# Side-chain swaps in a nanobody against a heavy-metal-associated domain

The target is a heavy-metal-associated domain-containing protein from a Chloroflexota bacterium.

Target sequence: MDRIELPVGGVTCGGCAGRVSKALLAVPGVTTALVNDDRSQVTIEGAALERHVLVSAIQDAGYQVLAPTMIALGADDGASCCGGSSEGCC

Starting nanobody, numbered sequentially along the chain: EVQLLESGGGLVQPGGSLRLSCAASGRIESFNLLAWFRQAPGKERELVSEIDSYGRTDYADSVKGRFTISRDNSKNTLYLQMNSLKPEDTAVYYCNAIRASGNLYRAYWGQGTLVTVSS

A model of the two together, with the target as the first chain:
């Protein structure tokens, strides 16, 4: 049994979580999909899972799959990005 | 835990009709979505029709007007009535059910039933 966690974007409501999950569950081999409480990540379980197939299914449903290192990269824009302001600029 | 078993497939001439059944081992009204998928040789599995817990239905454009999805909660059975069958409808047809508990979604699949439309 395989388990893949994908960070997602554009999942803004409960209906969006359902649509993402439905799209993933249509992929052969996928057994479960769980969208976390703040809708930033989906956990997929199943057999013979391939990440690129799952990514394509999410994108075809109209949502985004974020980079695997998004947490580290999203914090990178620190000191200079807003003309010297340090608050929330990066 | 939940098992789905399709039946009703077979060989039929173009223009003919078949009715597929999918018997569930559990209560069919417990599912948030029930569906039929099909997979022709060498092609990806595709959605044919779906019915939600409120009875709302949807169909692939290629089958709209010819196929009818329905369910009978008292018999725990999902149906697909297929009329005006064409050779391109030839495929293995799969029953699919989705159950949601909060944000956790689970899918169940049958083993499939073969439909062949050929003269």
């Amino acid at each position: 049994m395989d388990r893949i966690e994908l960070p997602v974007g554009g999942v803004t409501c409960g209906g969006c979580a359902g649509r993402v999950s439905k799209a993933l569950l249509a992929v052969p081999g996928v057994t479960t999909a769980l969208v976390n409480d703040d809708r930033s990540q989906v956990t997929i379980e199943g057999a013979a899972l391939e990440r690129h197939v799952l990514v394509s299914a999410i994108q075809d449903a109209g949502y985004q799959v974020l980079a695997p290192t998004m947490i580290a990269l999203g914090a990178d824009d620190g000191a200079s990005c807003c003309g010297g302001s340090s608050e929330g600029c990066c | 835990e939940v098992q789905l078993l399709e039946s009703g497939g077979g060989l039929v001439q173009p223009g003919g009709s078949l009715r597929l059944s999918c018997a569930a081992s559990g209560r069919i009204e417990s599912f948030n979505l029930l569906a039929w998928f099909r997979q022709a040789p060498g092609k990806e599995r595709e959605l044919v029709s779906e019915i939600d817990s409120y009875g709302r239905t949807d169909y692939a454009d290629s089958v709209k007007g010819r196929f009818t999805i329905s369910r009978d909660n008292s018999k725990n059975t999902l149906y697909l009535q297929m009329n005006s069958l064409k050779p391109e409808d030839t495929a293995v047809y799969y029953c699919n059910a989705i159950r949601a508990s909060g944000n956790l979604y689970r899918a169940y699949w049958g083993q499939g039933t073969l439909v062949t439309v050929s003269s």

Nothing here was measured: all structures and effects on binding are a model's predictions.

## Trial 1: p.Leu33Glu

With p.Leu33Glu, the predicted association of this binder with the target seems to hold. The binder's Leu33, in CDR1, rests against Lys22 on a target helix, and glutamate replaces that contact with a salt bridge. Lysine offers both a hydrocarbon stem and a charged tip, so the two interactions may be worth about the same. Leucine stays.

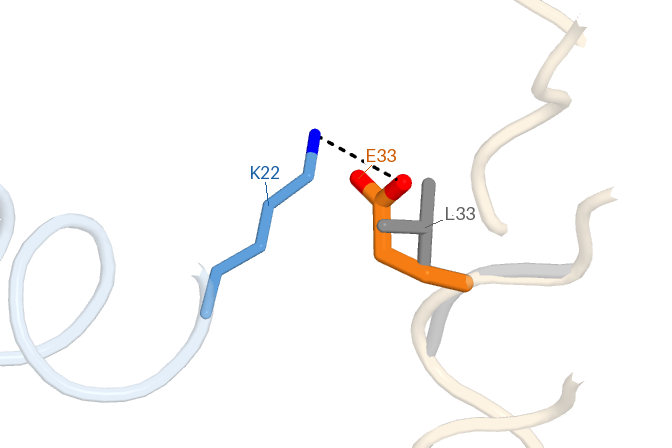
The p.Leu33Glu swap beside target Lys22, with the old side chain in gray, the new one in orange and the target in blue. Only one of the repeated predictions is pictured each time, with dashes for its possible hydrogen bonds; some don't hold up in repeat predictions, and the text doesn't count them.

## Trial 2: p.Tyr105Trp

In this binder, p.Tyr105Trp boosts predicted binding. Tyr105, in CDR3, lies against the target's helical Gly18, Ser21 and Leu25, while its backbone hydrogen-bonds to that of Ala33 on a target strand. Tryptophan keeps all of this and also reaches Lys22, probably because its larger ring system covers more of the helix. This becomes the best design so far.

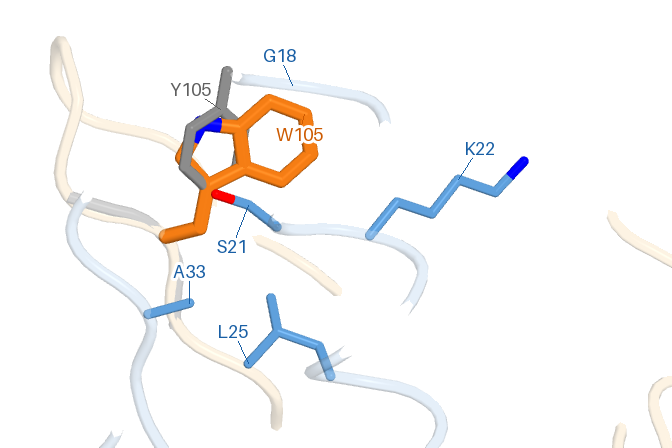
The p.Tyr105Trp swap with target Gly18, Ser21, Lys22, Leu25 and Ala33.

## Trial 3: p.Ala107Ser

Consider p.Ala107Ser, which tends to worsen binding in the model. Alanine and serine at this CDR3 position both touch target Leu25 and form a backbone hydrogen bond with target Thr31. The contacts do not explain the loss, though a polar hydroxyl may be poorly accommodated beside leucine. Alanine stays.

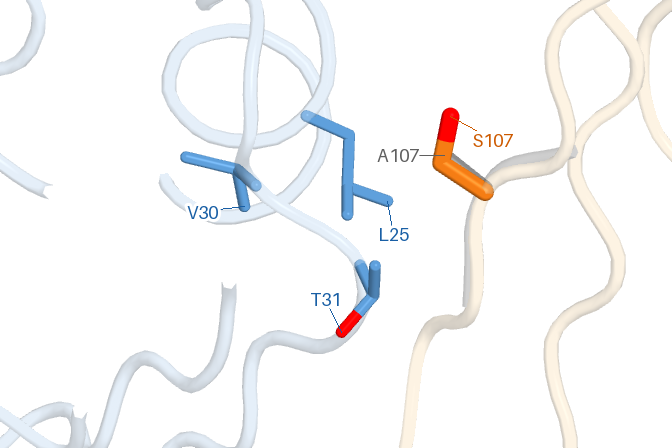
The p.Ala107Ser swap with target Leu25, Val30 and Thr31.

## Trial 4: p.Glu50Gln

The predicted outcome for p.Glu50Gln, compared with the best design so far, is a loss. Glu50, in CDR2, forms a salt bridge with target Lys22, whereas glutamine offers only a hydrogen bond. The side chains are similar in size and shape, which suggests that the negative charge matters. Glutamate is kept.

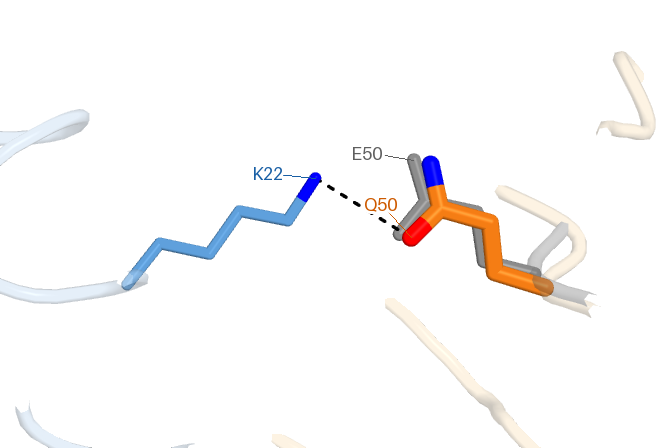
The p.Glu50Gln swap beside target Lys22.

## Trial 5: p.Asn103Tyr

The p.Asn103Tyr variant shows reduced predicted binding to the target. Asn103, in CDR3, hydrogen-bonds to the backbone of target Val35. Tyrosine makes a backbone-to-backbone bond there, touches target Ala17, Val35 and Asp37, and hydrogen-bonds to target Arg39. These added contacts leave the loss unexplained, a reminder that touching more of a target need not help. Asparagine stays.

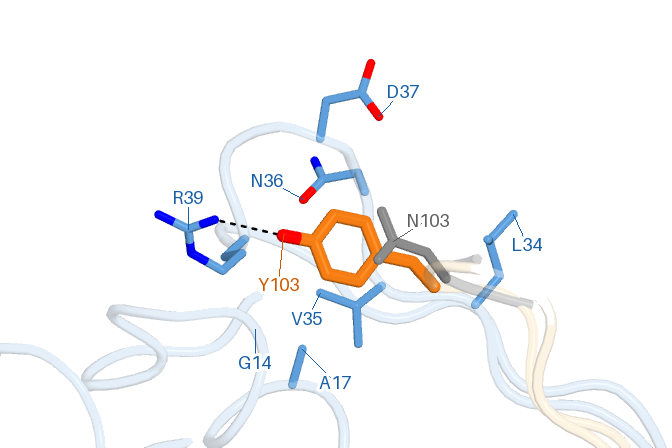
The p.Asn103Tyr swap with nearby target residues, including Ala17, Val35, Asp37 and Arg39.

## Trial 6: p.Ile98Val + p.Ala107Asn

The pair p.Ile98Val + p.Ala107Asn probably impairs binding severely, according to the model. In the best design so far, both CDR3 residues touch target Leu25. The variant cannot be placed reliably on the target, so its contacts are unknown. Valine may leave a gap, or asparagine may bring polar bulk into a nonpolar spot, but their effects cannot be separated. Neither is kept.

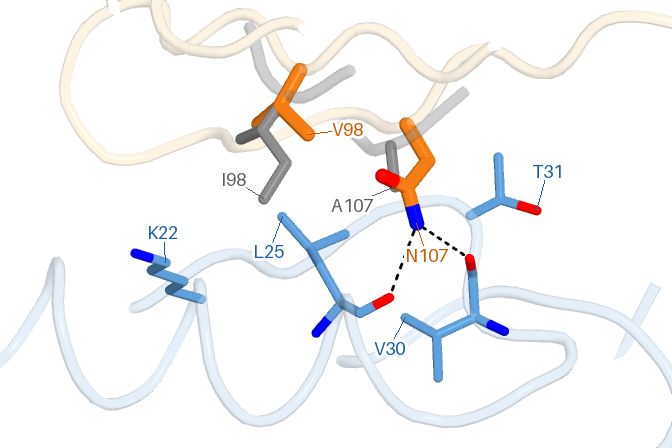
The p.Ile98Val + p.Ala107Asn swaps with target Lys22, Leu25, Val30 and Thr31.

## Trial 7: p.Leu33Phe + p.Leu34Met

With p.Leu33Phe + p.Leu34Met, the modelled association seems to improve. Phenylalanine, like the leucine before it, leans on target Lys22, while the binder's residue 34, also in CDR1, makes no lasting target contact in either form. The ring may cover the lysine stem better, or methionine may adjust the binder's internal packing. Neither can be credited alone, and both are carried forward.

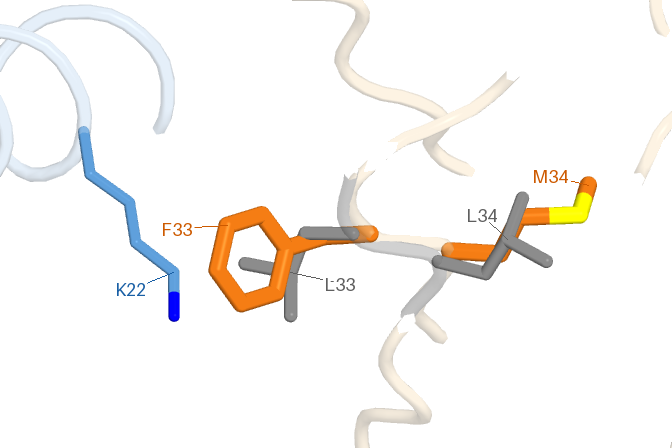
The p.Leu33Phe + p.Leu34Met swaps with target Lys22.

## Trial 8: p.Phe33Tyr + p.Ile98Arg

In this binder, p.Phe33Tyr + p.Ile98Arg sharply reduces predicted binding. Phe33 and Ile98 ordinarily meet target Lys22 and Leu25, respectively, but the variant has no trustworthy bound arrangement. Arginine would put a long, positive side chain by a leucine and near a lysine, a plausible mismatch, although tyrosine's added hydroxyl could also contribute. Both swaps are dropped.

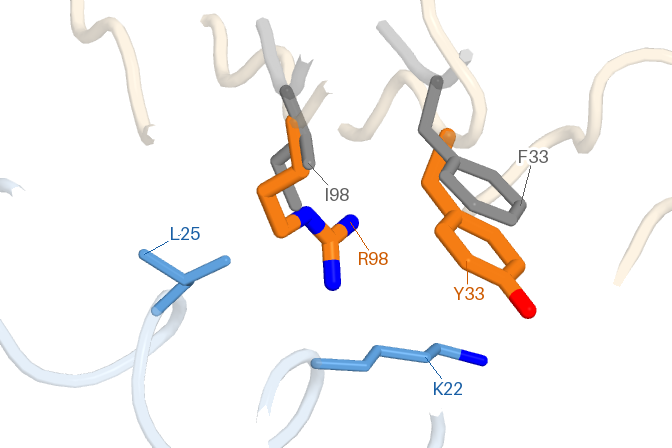
The p.Phe33Tyr + p.Ile98Arg swaps with target Lys22 and Leu25.

## Trial 9: p.Arg106Gly

Consider p.Arg106Gly, which tends to weaken computed binding. Arg106, in CDR3, lies against Thr32 on the target strand, whereas glycine only grazes target Leu25, Thr31 and Thr32. Removing the side chain gives up that packing, and may also loosen the backbone between residues 105 and 107, which both bond to the strand. Arginine stays.

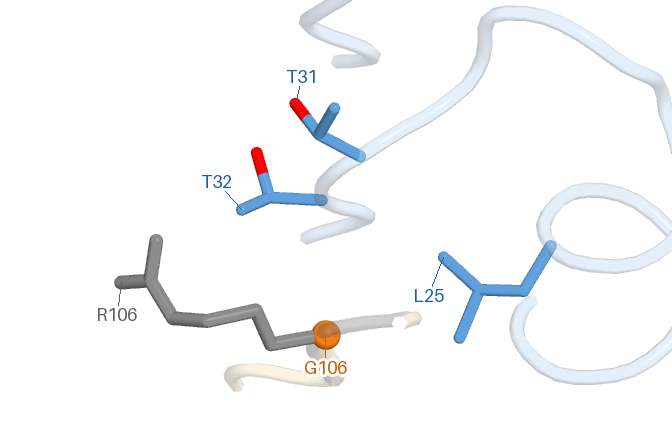
The p.Arg106Gly swap with target Leu25, Thr31 and Thr32.

## Trial 10: p.Ile98Phe

Against the best design so far, the predicted outcome for p.Ile98Phe is a large loss. Phenylalanine keeps isoleucine's contact with target Leu25 and extends to Lys22, but the binder's Trp105 loses its own contact with that lysine. The rings may compete for space, which suggests that shape matters here as well as hydrophobicity. Isoleucine is kept.

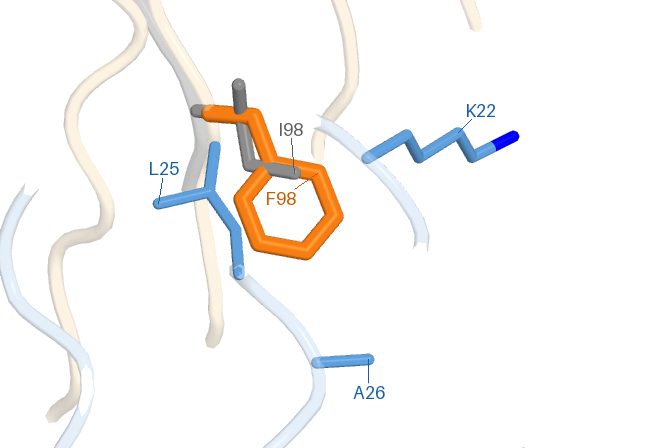
The p.Ile98Phe swap with target Lys22, Leu25 and Ala26.

## Trial 11: p.Ser30Ile

The p.Ser30Ile variant shows improved binding in the model. Neither serine nor isoleucine at this CDR1 position is in sustained contact with the target, so the contacts offer no explanation. An indirect effect on loop shape is possible. Ile30 joins the best design so far.

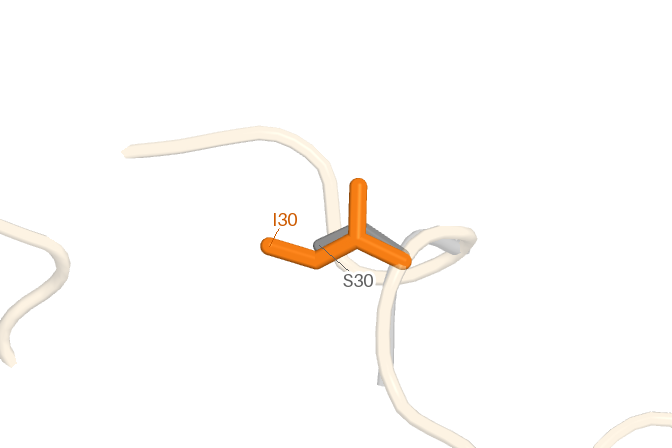
The p.Ser30Ile swap, with no target residue near enough to be drawn.

## Trial 12: p.Asn103Arg + p.Leu104Asn

Together, p.Asn103Arg + p.Leu104Asn probably impair binding, as modelled. By now the binder's Asn103 hydrogen-bonds to target Asp37 as well as the Val35 backbone, and its Leu104 covers target Thr32 and Leu34. Arginine keeps the Val35 bond and touches target Leu34, Asn36 and Asp37, but lacks the bond to Asp37. Asn104 merely brushes target Thr32, Ala33 and Leu34, while the binder's Arg106 gains contact with Thr31. The missing bond or the thinner packing could be responsible, and neither swap is kept.

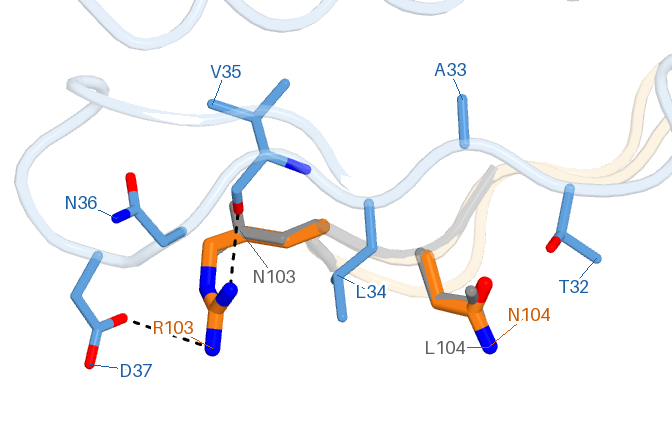
The p.Asn103Arg + p.Leu104Asn swaps with target residues Thr32 through Asp37.

## Trial 13: p.Asn32Asp

With p.Asn32Asp, the predicted association seems to hold. This CDR1 position has no persistent target contact before or after the swap, so the new negative charge presumably finds little to attract or repel across the interface. Asparagine stays.

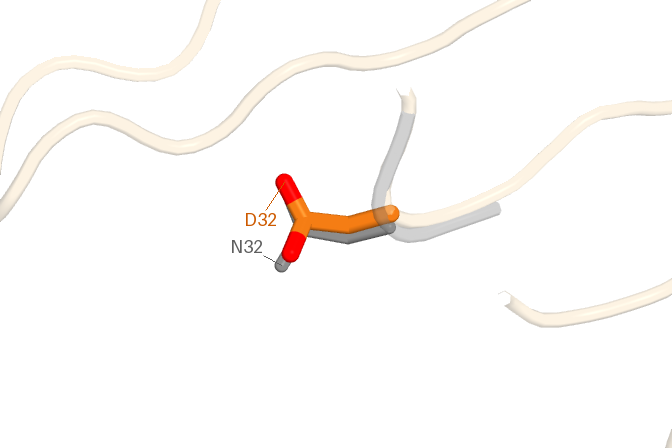
The p.Asn32Asp swap, with no target residue close enough to appear.

## Trial 14: p.Leu104Ile

In this binder, p.Leu104Ile reduces predicted binding. Leucine at this CDR3 position touches target Thr32 and Leu34, while isoleucine retains only Leu34. The binder's Arg106 loses contact with Thr32 as well. Isoleucine branches closer to the backbone, which may make it fit the strand less well despite its similar hydrophobicity. Leucine is kept.

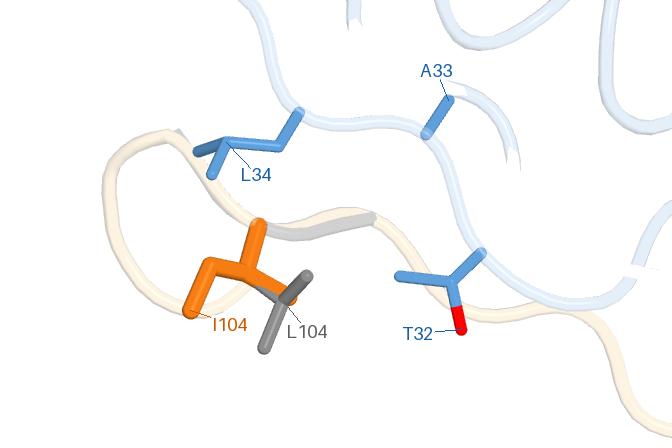
The p.Leu104Ile swap with target Thr32, Ala33 and Leu34.

## Trial 15: p.Trp105Ser

Consider p.Trp105Ser, which tends to worsen modelled binding greatly. Serine preserves the backbone bond to target Ala33 but gives up the packing against Gly18, Ser21, Lys22 and Leu25. The binder's Asn103 gains a backbone-to-backbone bond with target Val35, yet pairing with the strand apparently cannot make up for uncovering the helix. Tryptophan stays.

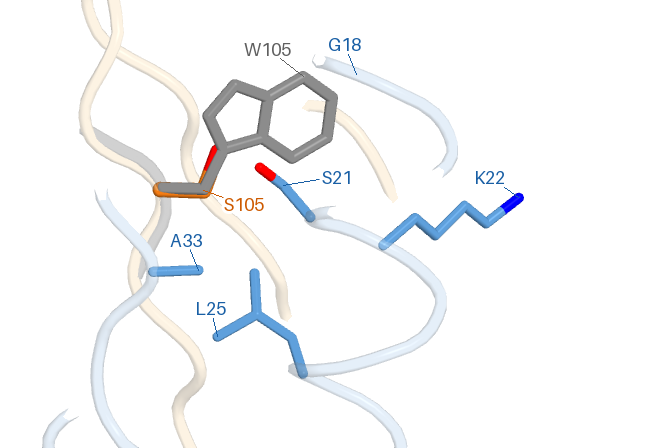
The p.Trp105Ser swap with target Gly18, Ser21, Lys22, Leu25 and Ala33.

## Trial 16: p.Trp105Phe

For p.Trp105Phe, the computed outcome relative to the best design so far is a large loss. Phenylalanine still meets target Gly18, Ser21 and Leu25 and keeps the Ala33 backbone bond, but it misses Lys22, as tyrosine did. The binder's Asn103 also loses its hydrogen bond to target Asp37. An aromatic ring alone seems insufficient, and tryptophan's reach may be what sets it apart. The swap is dropped.

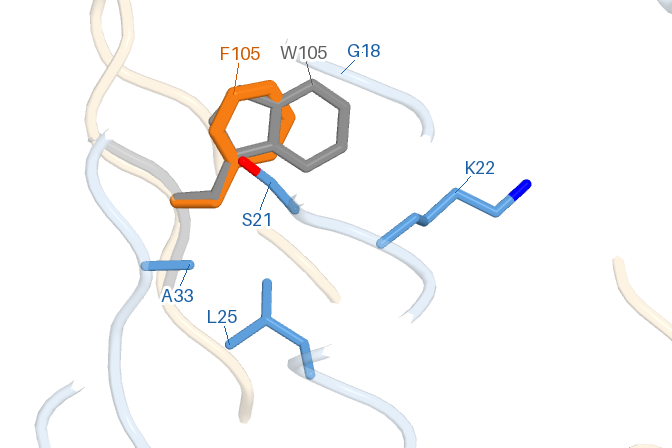
The p.Trp105Phe swap with target Gly18, Ser21, Lys22, Leu25 and Ala33.

## Trial 17: p.Arg106Met + p.Ala107Leu

The p.Arg106Met + p.Ala107Leu variant shows greatly reduced predicted binding. Arg106 and Ala107 ordinarily sit against target Thr32 and Leu25, but the model finds no dependable placement for the variant. Leucine may be too bulky where the backbone bonds to target Thr31, although the loss of arginine could also matter. Neither swap is kept.

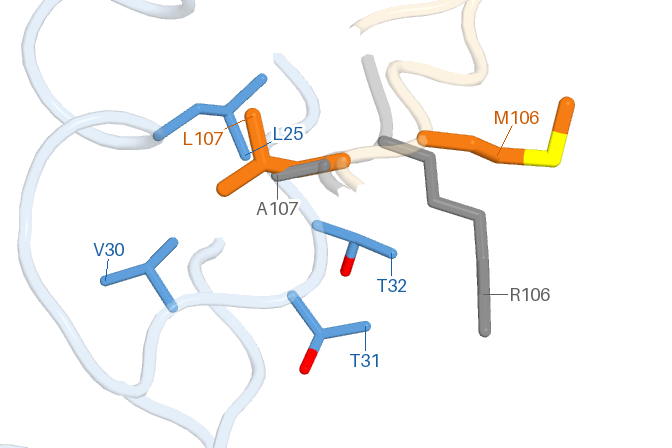
The p.Arg106Met + p.Ala107Leu variant laid onto the earlier design's pose, with target Leu25, Val30, Thr31 and Thr32.

## Trial 18: p.Ile98Leu + p.Ala107Phe

By the model's account, p.Ile98Leu + p.Ala107Phe probably impairs binding severely. Both original residues contact target Leu25, and how the variant would sit is unresolved. A phenyl ring in place of alanine's methyl could crowd this spot, and leucine changes the branching at position 98, but neither effect is isolated. Both swaps are dropped.

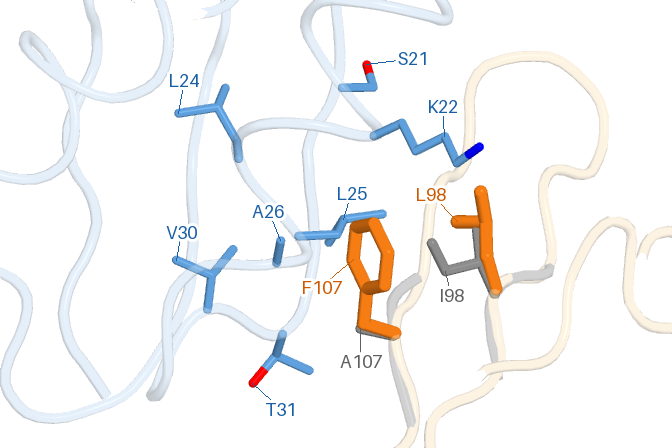
The p.Ile98Leu + p.Ala107Phe variant laid onto the earlier design's pose, with target residues including Lys22, Leu25, Val30 and Thr31.

## The final design and what this target wants

The best design overall comes from trial 11 and carries p.Ser30Ile + p.Leu33Phe + p.Leu34Met + p.Tyr105Trp. Its interface is modelled with confidence, and its predicted binding is far better than that of the starting nanobody.

Final sequence: EVQLLESGGGLVQPGGSLRLSCAASGRIEIFNFMAWFRQAPGKERELVSEIDSYGRTDYADSVKGRFTISRDNSKNTLYLQMNSLKPEDTAVYYCNAIRASGNLWRAYWGQGTLVTVSS

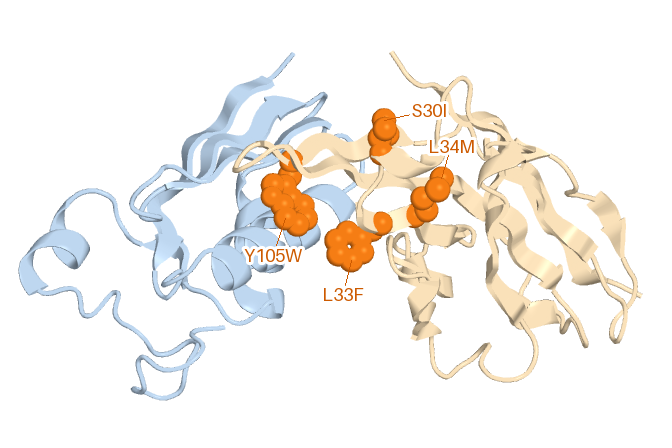
The whole final complex, with the target in pale blue, the binder in pale orange and the side chains that differ from the start as orange spheres.

The predictions favor a CDR3 that covers the target's helix while pairing with its strand. On the helix, they favor the broad ring system of Trp105, with Ile98 and the small, nonpolar Ala107 against target Leu25. Along the strand, binder residues 105 and 107 make backbone bonds to target Ala33 and Thr31, Leu104 and Arg106 supply packing, and the compact, polar Asn103 bonds to target Val35 and Asp37.

At target Lys22, the predictions favor a negative partner at binder position 50, with Phe33 and Trp105 alongside. Phe33 is supported only together with Met34, which, like Ile30, has no lasting target contact. The framework's Phe37 and Trp109 meet target Ala26, and its Arg45 meets target Pro28, but their preferences are untested.

The predictions argue against shrinking residue 105, neutralizing Glu50, removing the side chain at 106, or putting tyrosine at 103 or isoleucine at 104. They also call for particular care around target Leu25: every variant that alters binder position 98 or 107 fares worse, although most of these carry a second swap.